# Fitting a helical minibinder to proteasome assembly chaperone 3

This site asks a binder to cover a spread of aromatic and aliphatic side chains while accommodating the polar backbone and side chains among them. Burying nonpolar surface is generally favorable, but a polar group stripped of water usually needs a new partner. The target is proteasome assembly chaperone 3 from Rhizoctonia solani, and the binder is a 75-residue minibinder.

Target sequence: METTPTASPFKITSHYTPSDTEGGHHIVSHITHLIDSYFIWVGGTVERPDSLQVPPPQAGGLLADNEANQQDSIPDSRSVEILVAQAMQTGSLAKDFSCAMPTTQISTPALGVPIFRSRDSDESLALSQRLARRFKKQIFLSLDIPVLIKTSGQTSYFMSQVEKHLLVTLRSFNNQ

Starting binder sequence: SPNREAYRAIKAQVDEVSRKFRATRSKREKRRLRRQLRRLAERLEEVIKSILLSSEPDFELVIKILPVFMEMMML

Backbone model:
Amino acid sequence: METTPTASPFKITSHYTPSDTEGGHHIVSHITHLIDSYFIWVGGTVERPDSLQVPPPQAGGLLADNEANQQDSIPDSRSVEILVAQAMQTGSLAKDFSCAMPTTQISTPALGVPIFRSRDSDESLALSQRLARRFKKQIFLSLDIPVLIKTSGQTSYFMSQVEKHLLVTLRSFNNQ
Amino acid sequence: SPNREAYRAIKAQVDEVSRKFRATRSKREKRRLRRQLRRLAERLEEVIKSILLSSEPDFELVIKILPVFMEMMML
Repeated sequence: METTPTASPFKITSHYTPSDTEGGHHIVSHITHLIDSYFIWVGGTVERPDSLQVPPPQAGGLLADNEANQQDSIPDSRSVEILVAQAMQTGSLAKDFSCAMPTTQISTPALGVPIFRSRDSDESLALSQRLARRFKKQIFLSLDIPVLIKTSGQTSYFMSQVEKHLLVTLRSFNNQ
Repeated sequence: SPNREAYRAIKAQVDEVSRKFRATRSKREKRRLRRQLRRLAERLEEVIKSILLSSEPDFELVIKILPVFMEMMML
């Protein structure tokens, strides 16, 4: 019973950080892991992931023991994957999209270019440069700020939560 | 595969628009060609989204697409 390592270093991971405020937008991200790069889509949602564990359907009824209590603070990984995929499916990759590259020299800041300059390309550019420098990875960052966040004047707060979310998330991949 | 066919068509247009961009000295024509490159980049992002949301993502294609974005932005 020996498991073989995967032949592909490439994978997709999905991440979720609940909002600090009741009724606020949660942070969701979809990260494609490449050899020396991350491709990141990050957005917001008001939806919550749910953990679903139901027995297989049986003739005559559906019955499950009520031992699964309410541990609401720990979402199931499959529920997070579904939520993030749904959010990305209805979202956009083209709103605010930048690429940043780490440098080989310590004193040189990360080189970054906007890939798509819409109204808010400055948000993704600076953030991607900070992430590329910190994690020593090429960063493709697609930032999809919800319209309600923009129209309610909450962009700065949302961006601070996005940065915290991404710092925590990317740090978790670096487990040397 | 539909995503690979879409990429080939977009890449051919990127190559042609880029060639014209490098060849012209007209500022008006450069602005027009930059608008075309922006539209092509948006189409390329739609292809990336389709790949990354599929059940079996074509990572090799994503790897091919990403440098094309960088080249387009350098024009």

All structures and outcomes here come from computational prediction, and none has been checked by experiment. The binder meets the target through helices 2 and 3 and the loop between them. Each step makes a substitution in the incumbent, the best design so far, and is judged against it.

## The binder's loop and its flanking helix ends

Phe59→Leu, early in binder helix 3, lowers predicted affinity. The phenylalanine ring lies against target Phe10, Lys11, Ile12 and Thr32, whereas leucine reaches only Phe10 and Thr32. Contacts also shift farther along the helix, but the simplest reading is that leucine covers too little of this patch. Phe59 stays.

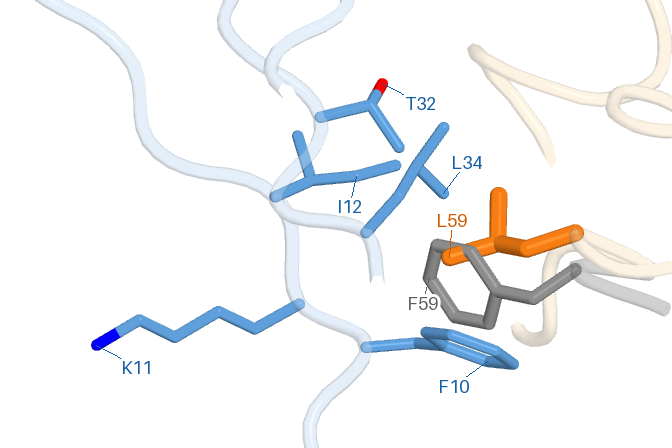
Phe59→Leu is shown with the old side chain in gray, the new one in orange, and target Phe10, Lys11, Ile12, Thr32 and Leu34 in blue. Only one of the repeated predictions is pictured each time, with dashes for its possible hydrogen bonds; the discussion ignores those that don't recur across predictions.

With Pro57→Phe in the binder's loop, predicted affinity falls sharply. Proline rests on target Ile12, and the variant cannot be placed reliably, so there are no new contacts to inspect. Proline restricts backbone motion and may hold the turn in a useful shape, which phenylalanine would not do.

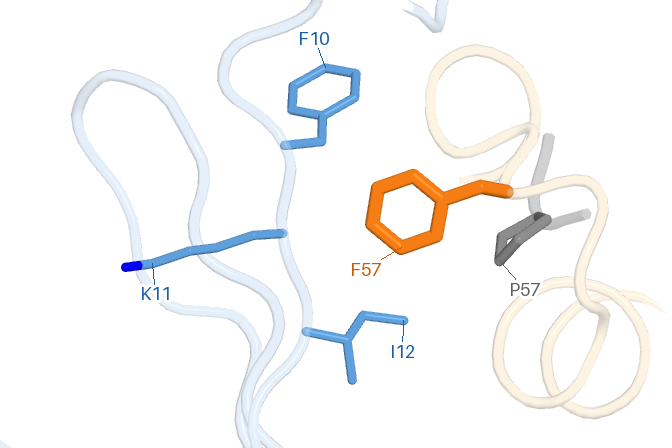
Pro57→Phe is shown beside target Phe10, Lys11 and Ile12.

Leu53→Ser, near the end of binder helix 2, is expected to give a much weaker binder. Leucine sits against Ala85, Met88 and Gln89 on a target helix, while the serine variant has no dependable docked position. Serine probably offers too little nonpolar surface for this spot.

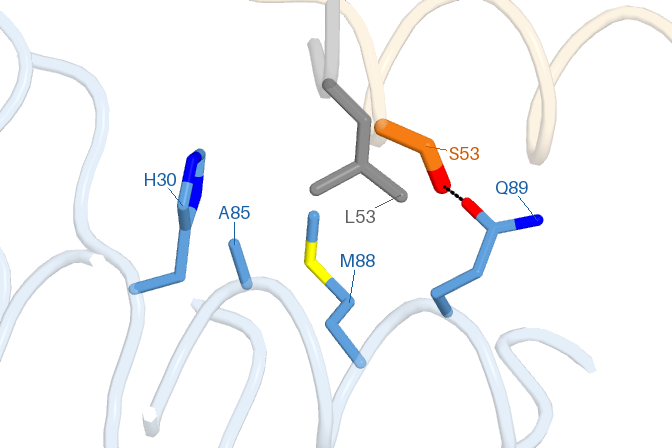
Leu53→Ser appears with target His30, Ala85, Met88 and Gln89.

One turn earlier, Lys49→Ile causes a large decrease in predicted affinity. The binder's lysine hydrogen-bonds to the backbone of target Met88, Gln89 and Gly91, and lies along Gln89 and Leu93. The variant's placement is uncertain, but an isoleucine side chain cannot donate hydrogen bonds, which is a likely cause.

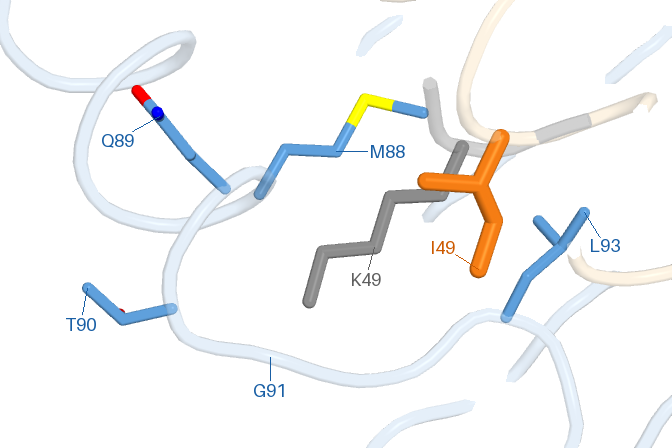
Lys49→Ile is drawn against target Met88, Gln89, Thr90, Gly91 and Leu93.

Back on helix 3, Phe59→Trp leaves predicted affinity about the same. Tryptophan touches the same target residues as phenylalanine, including the Lys11 and Ile12 that leucine misses, which suggests that the patch suits a broad aromatic face. Elsewhere, binder Met70 and Met73 gain contacts while Lys49 and Leu52 lose some. The incumbent keeps Phe59.

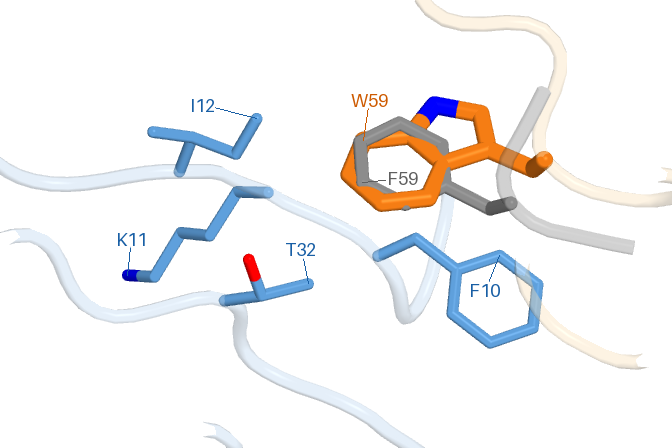
Phe59→Trp is shown with target Phe10, Lys11, Ile12 and Thr32.

Predicted affinity falls steeply with Lys49→Ser in helix 2, and no trustworthy complex emerges. Serine can hydrogen-bond, but it is probably too short to reach the target backbone that lysine engages, or to cover target Leu93. Polarity alone seems insufficient, and the starting design remains the incumbent.

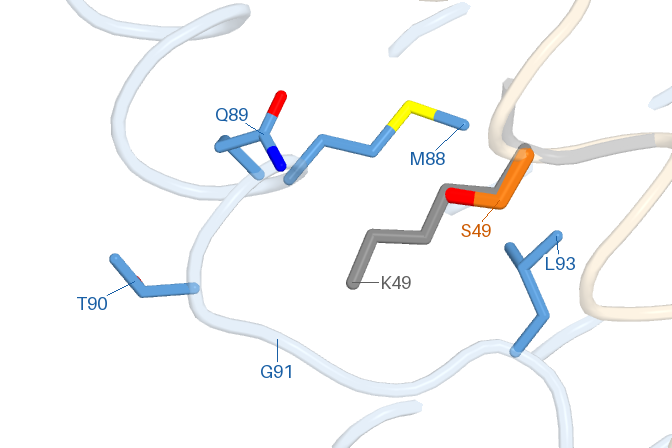
Lys49→Ser is laid onto the earlier design's pose near target Met88, Gln89, Gly91 and Leu93.

## Around target Phe97 and Leu93

Met70→Val, in binder helix 3, raises predicted affinity. Methionine contacts target Cys99, Met101 and Phe140; valine keeps Phe140 and trades the others for Phe97. Binder Met73 also picks up target Ala94 and Phe97. A compact side chain may let this end of the helix settle better, and it has less flexibility to lose on binding. Val70 is carried forward.

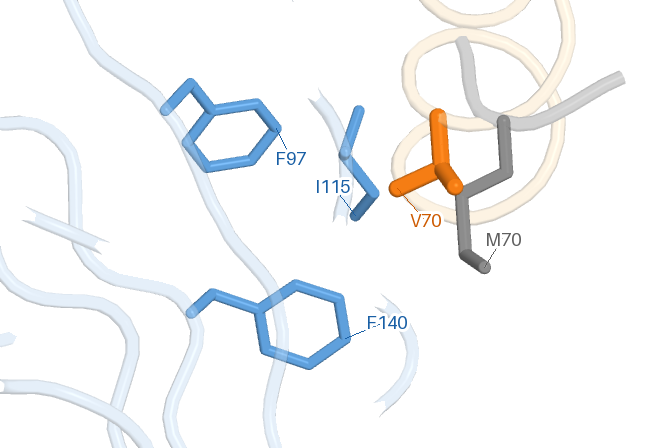
Met70→Val is shown with the old binder laid onto the new pose, beside target Phe97, Ile115 and Phe140.

The variant with Ile48→Tyr in helix 2 is expected to be a far weaker binder. Both side chains touch target Leu93, so the local contact explains little. Farther away, binder Val70 loses target Phe97 and Met73 loses Ala94 and Phe97, although new contacts form with target Pro114 and Phe116. The bulky ring may shift how the whole binder sits. Ile48 stays.

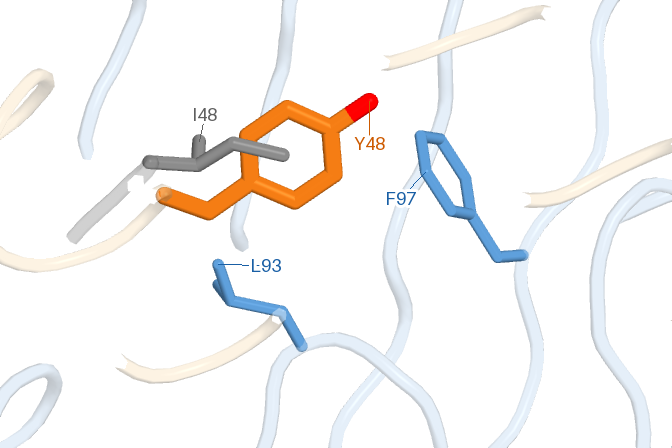
Ile48→Tyr appears next to target Leu93 and Phe97.

Phe69→Arg in helix 3 makes predicted affinity decrease greatly. The binder's phenylalanine meets target Phe97, and with arginine the complex can no longer be modelled with confidence. Replacing an aromatic contact with a charged group that is costly to take out of water is a plausible explanation.

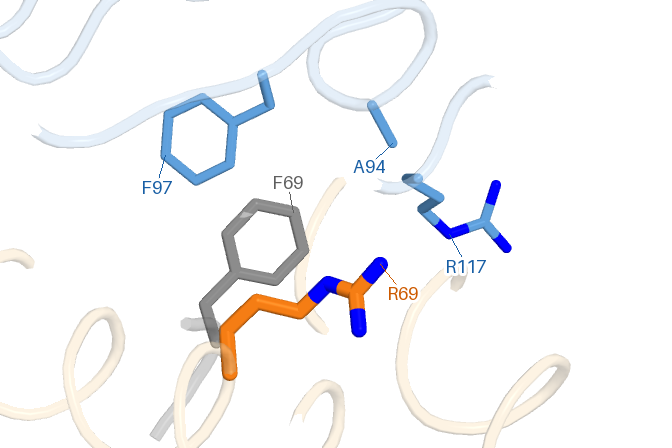
Phe69→Arg is laid onto the earlier design's pose with target Ala94, Phe97 and Arg117.

Predicted affinity increases with Val70→Ile in helix 3. Isoleucine retains valine's contacts with target Phe97 and Phe140 and extends to Ile115. Meanwhile binder Met73 exchanges target Phe97 for Phe116, and binder Leu66 loses target Phe140. The extra carbon seems to add useful reach while preserving valine's branched shape. The Ile70 design becomes the incumbent.

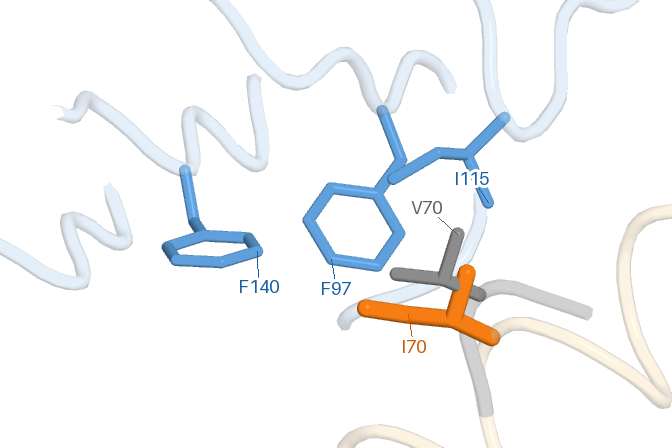
Val70→Ile is drawn among target Phe97, Ile115 and Phe140.

## Along the contact face of binder helix 2

Leu52→Phe brings a large fall in predicted affinity. In the incumbent, this leucine contacts target Ile12, Thr32, Phe39 and Met88 and makes a backbone hydrogen bond with His30. Phenylalanine touches His30 but loses that bond and the Thr32 contact. Binder Leu53 and Ile63 also part from target Met88 and Leu34, respectively, as though the ring were wedging the surfaces apart.

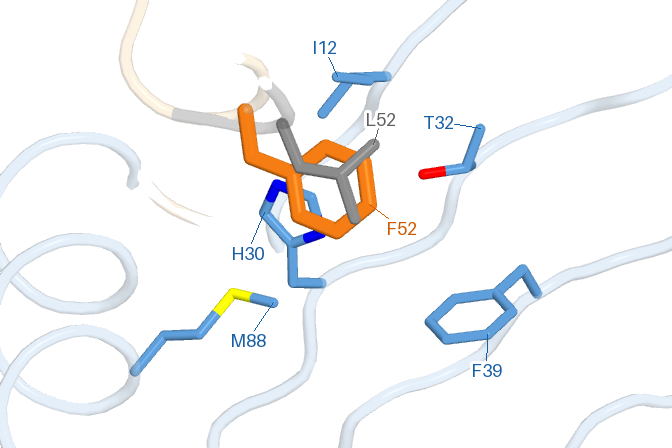
Leu52→Phe is shown with target Ile12, His30, Thr32, Phe39 and Met88.

Next door, Leu53→Thr makes little difference to predicted affinity. Threonine keeps target Ala85 and Gln89, gives up Met88, and adds a hydrogen bond to Gln89. Unlike serine, it has a methyl group beside its hydroxyl, which may preserve enough packing for the new bond to make up the rest. The incumbent retains Leu53.

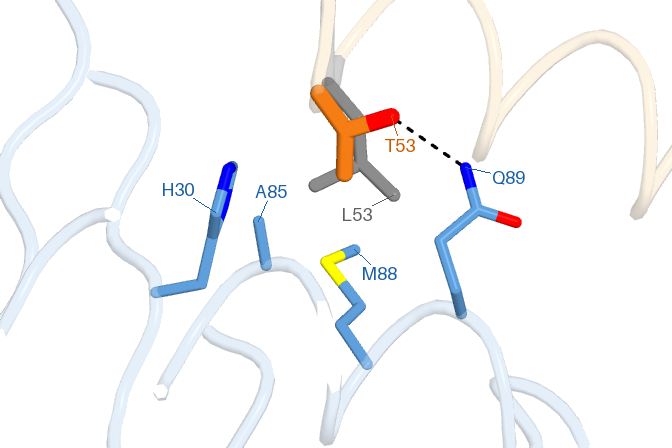
Leu53→Thr appears beside target His30, Ala85, Met88 and Gln89.

With Glu45→Met, predicted affinity rises. The binder's glutamate touches target Leu93 and hydrogen-bonds to its backbone. Methionine forfeits that bond but lies across Leu93, Phe97 and Phe116. Binder Ala41 and Glu42 gain contact with target Phe116, and binder Ile48 moves from target Leu93 to Phe39, while binder Leu52 and Ile70 lose target Ile12 and Phe97, respectively. Covering this aromatic patch with an uncharged chain appears to be worth more than the hydrogen bond. Met45 joins Ile70 in the incumbent.

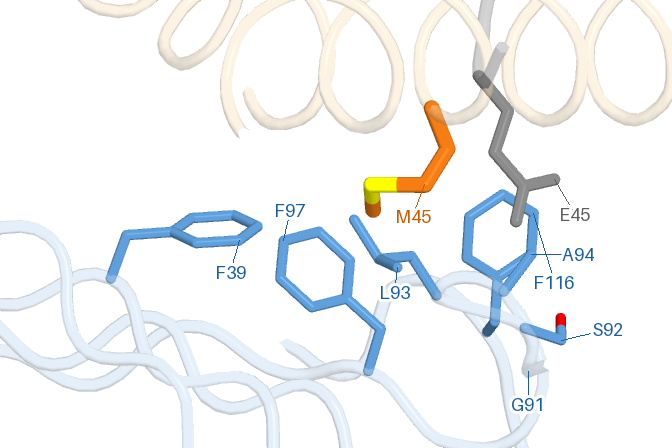
Glu45→Met is shown with nearby target residues including Phe39, Leu93, Phe97 and Phe116.

A much weaker binder is expected from Leu53→Lys. Where leucine covers target Ala85, Met88 and Gln89, the lysine variant yields no reliable binding geometry. Threonine is tolerated here, so the likely trouble is lysine's charge or length more than polarity as such.

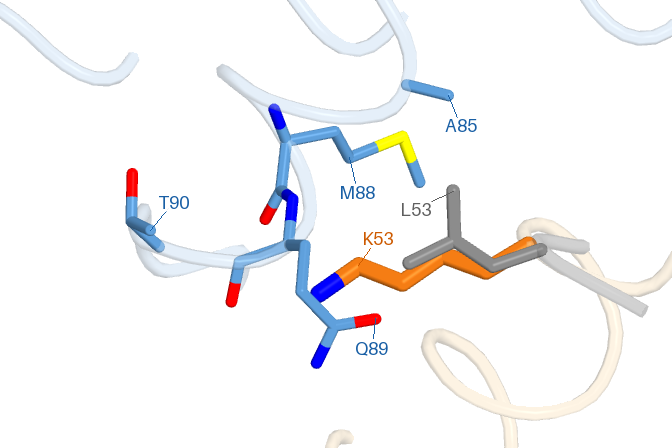
Leu53→Lys is laid onto the earlier design's pose by target Ala85, Met88, Gln89 and Thr90.

Predicted affinity holds roughly steady with Arg38→Lys. Either side chain only grazes target Phe116, and both are positively charged, so little changes at this edge of the interface. The binder keeps Arg38.

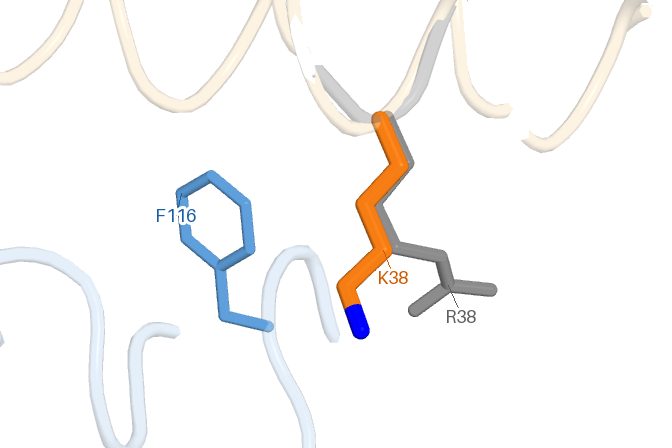
Arg38→Lys is drawn near target Phe116.

Leu52→Trp decreases predicted affinity by a wide margin. Tryptophan keeps leucine's contacts with target Phe39 and Met88, spreads onto His30, Trp41 and Leu93, and hydrogen-bonds to Thr32. Yet, as with phenylalanine, the backbone hydrogen bond with His30 disappears and binder Ile63 leaves target Leu34. Those shared losses suggest that a large ring disturbs the fit, however much surface it touches. Leu52 stays.

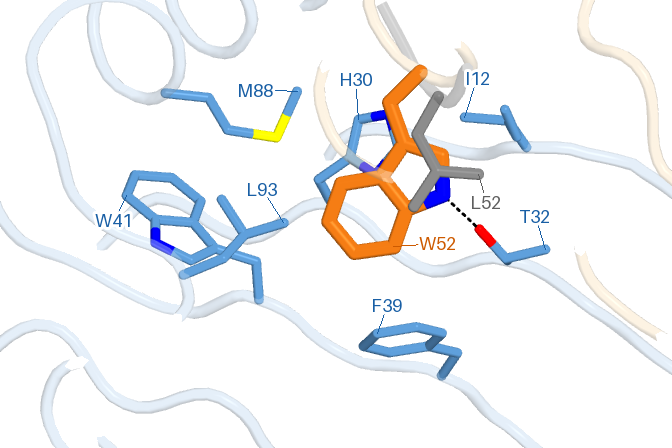
Leu52→Trp appears among target Ile12, His30, Thr32, Phe39, Trp41, Met88 and Leu93.

After Lys49→His, predicted affinity is essentially unchanged. Histidine keeps the hydrogen bond to the backbone of target Met88, loses those to Gln89 and Gly91, and rests against Met88, Gln89 and Leu93. Binder Phe69 also gains target Phe116. Taken with the isoleucine and serine results, this suggests that the position needs both packing and a donor that reaches the backbone. The incumbent keeps Lys49.

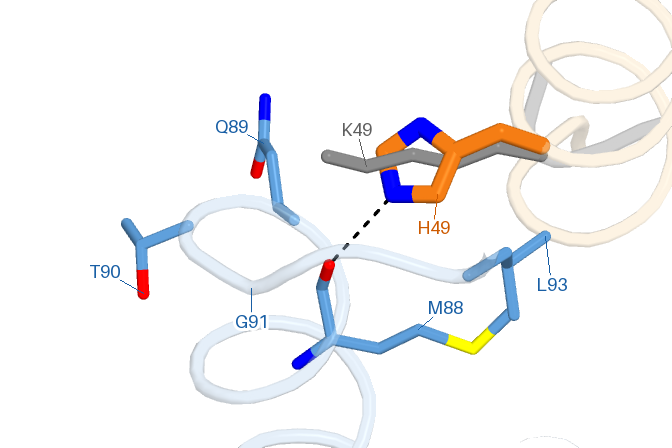
Lys49→His is shown against target Met88, Gln89, Thr90, Gly91 and Leu93.

## The interface as a whole

The best design overall is the starting binder with Glu45→Met + Met70→Ile, the latter reached by way of valine. It is expected to be a much stronger binder than the start, and its interface is modelled with confidence.

Final binder sequence: SPNREAYRAIKAQVDEVSRKFRATRSKREKRRLRRQLRRLAERLMEVIKSILLSSEPDFELVIKILPVFIEMMML

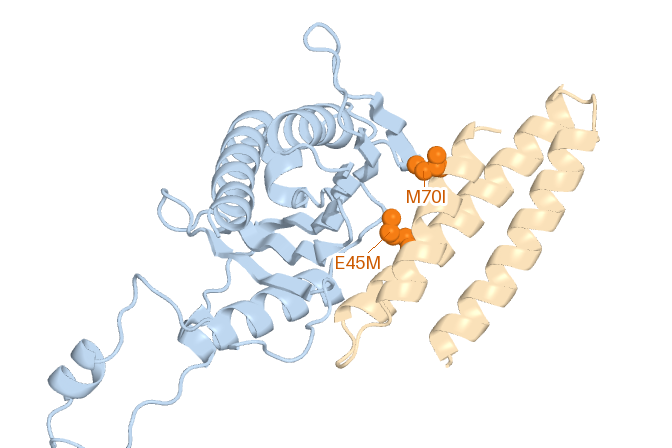
The whole final complex is shown with the target in pale blue, the binder in pale orange, and the side chains from Glu45→Met + Met70→Ile as orange spheres.

The predictions favor nonpolar cover for the target surface around Phe97, Ile115 and Phe116. On the binder, that means methionine over glutamate at 45, phenylalanine over arginine at 69, and a branched aliphatic residue at 70, preferably isoleucine. The exact partners of Ile70 are less certain, since in the final model it touches only target Cys99.

Toward the binder's loop, they favor a hydrogen-bond donor at 49 that reaches the target backbone around Met88, either lysine or histidine. They also favor leucine at 52, leucine or threonine at 53, proline at 57, and phenylalanine or tryptophan at 59 to cover target Phe10 through Ile12. Binder position 38 is peripheral and accepts either arginine or lysine.

The substitutions to avoid, on these predictions, are aromatic rings at 48, 52 and 57, serine or isoleucine at 49, serine or lysine at 53, leucine at 59, and arginine at 69. Added hydrophobic surface appears to help only where its shape fits and the target's backbone still finds hydrogen-bond partners near His30 and Met88.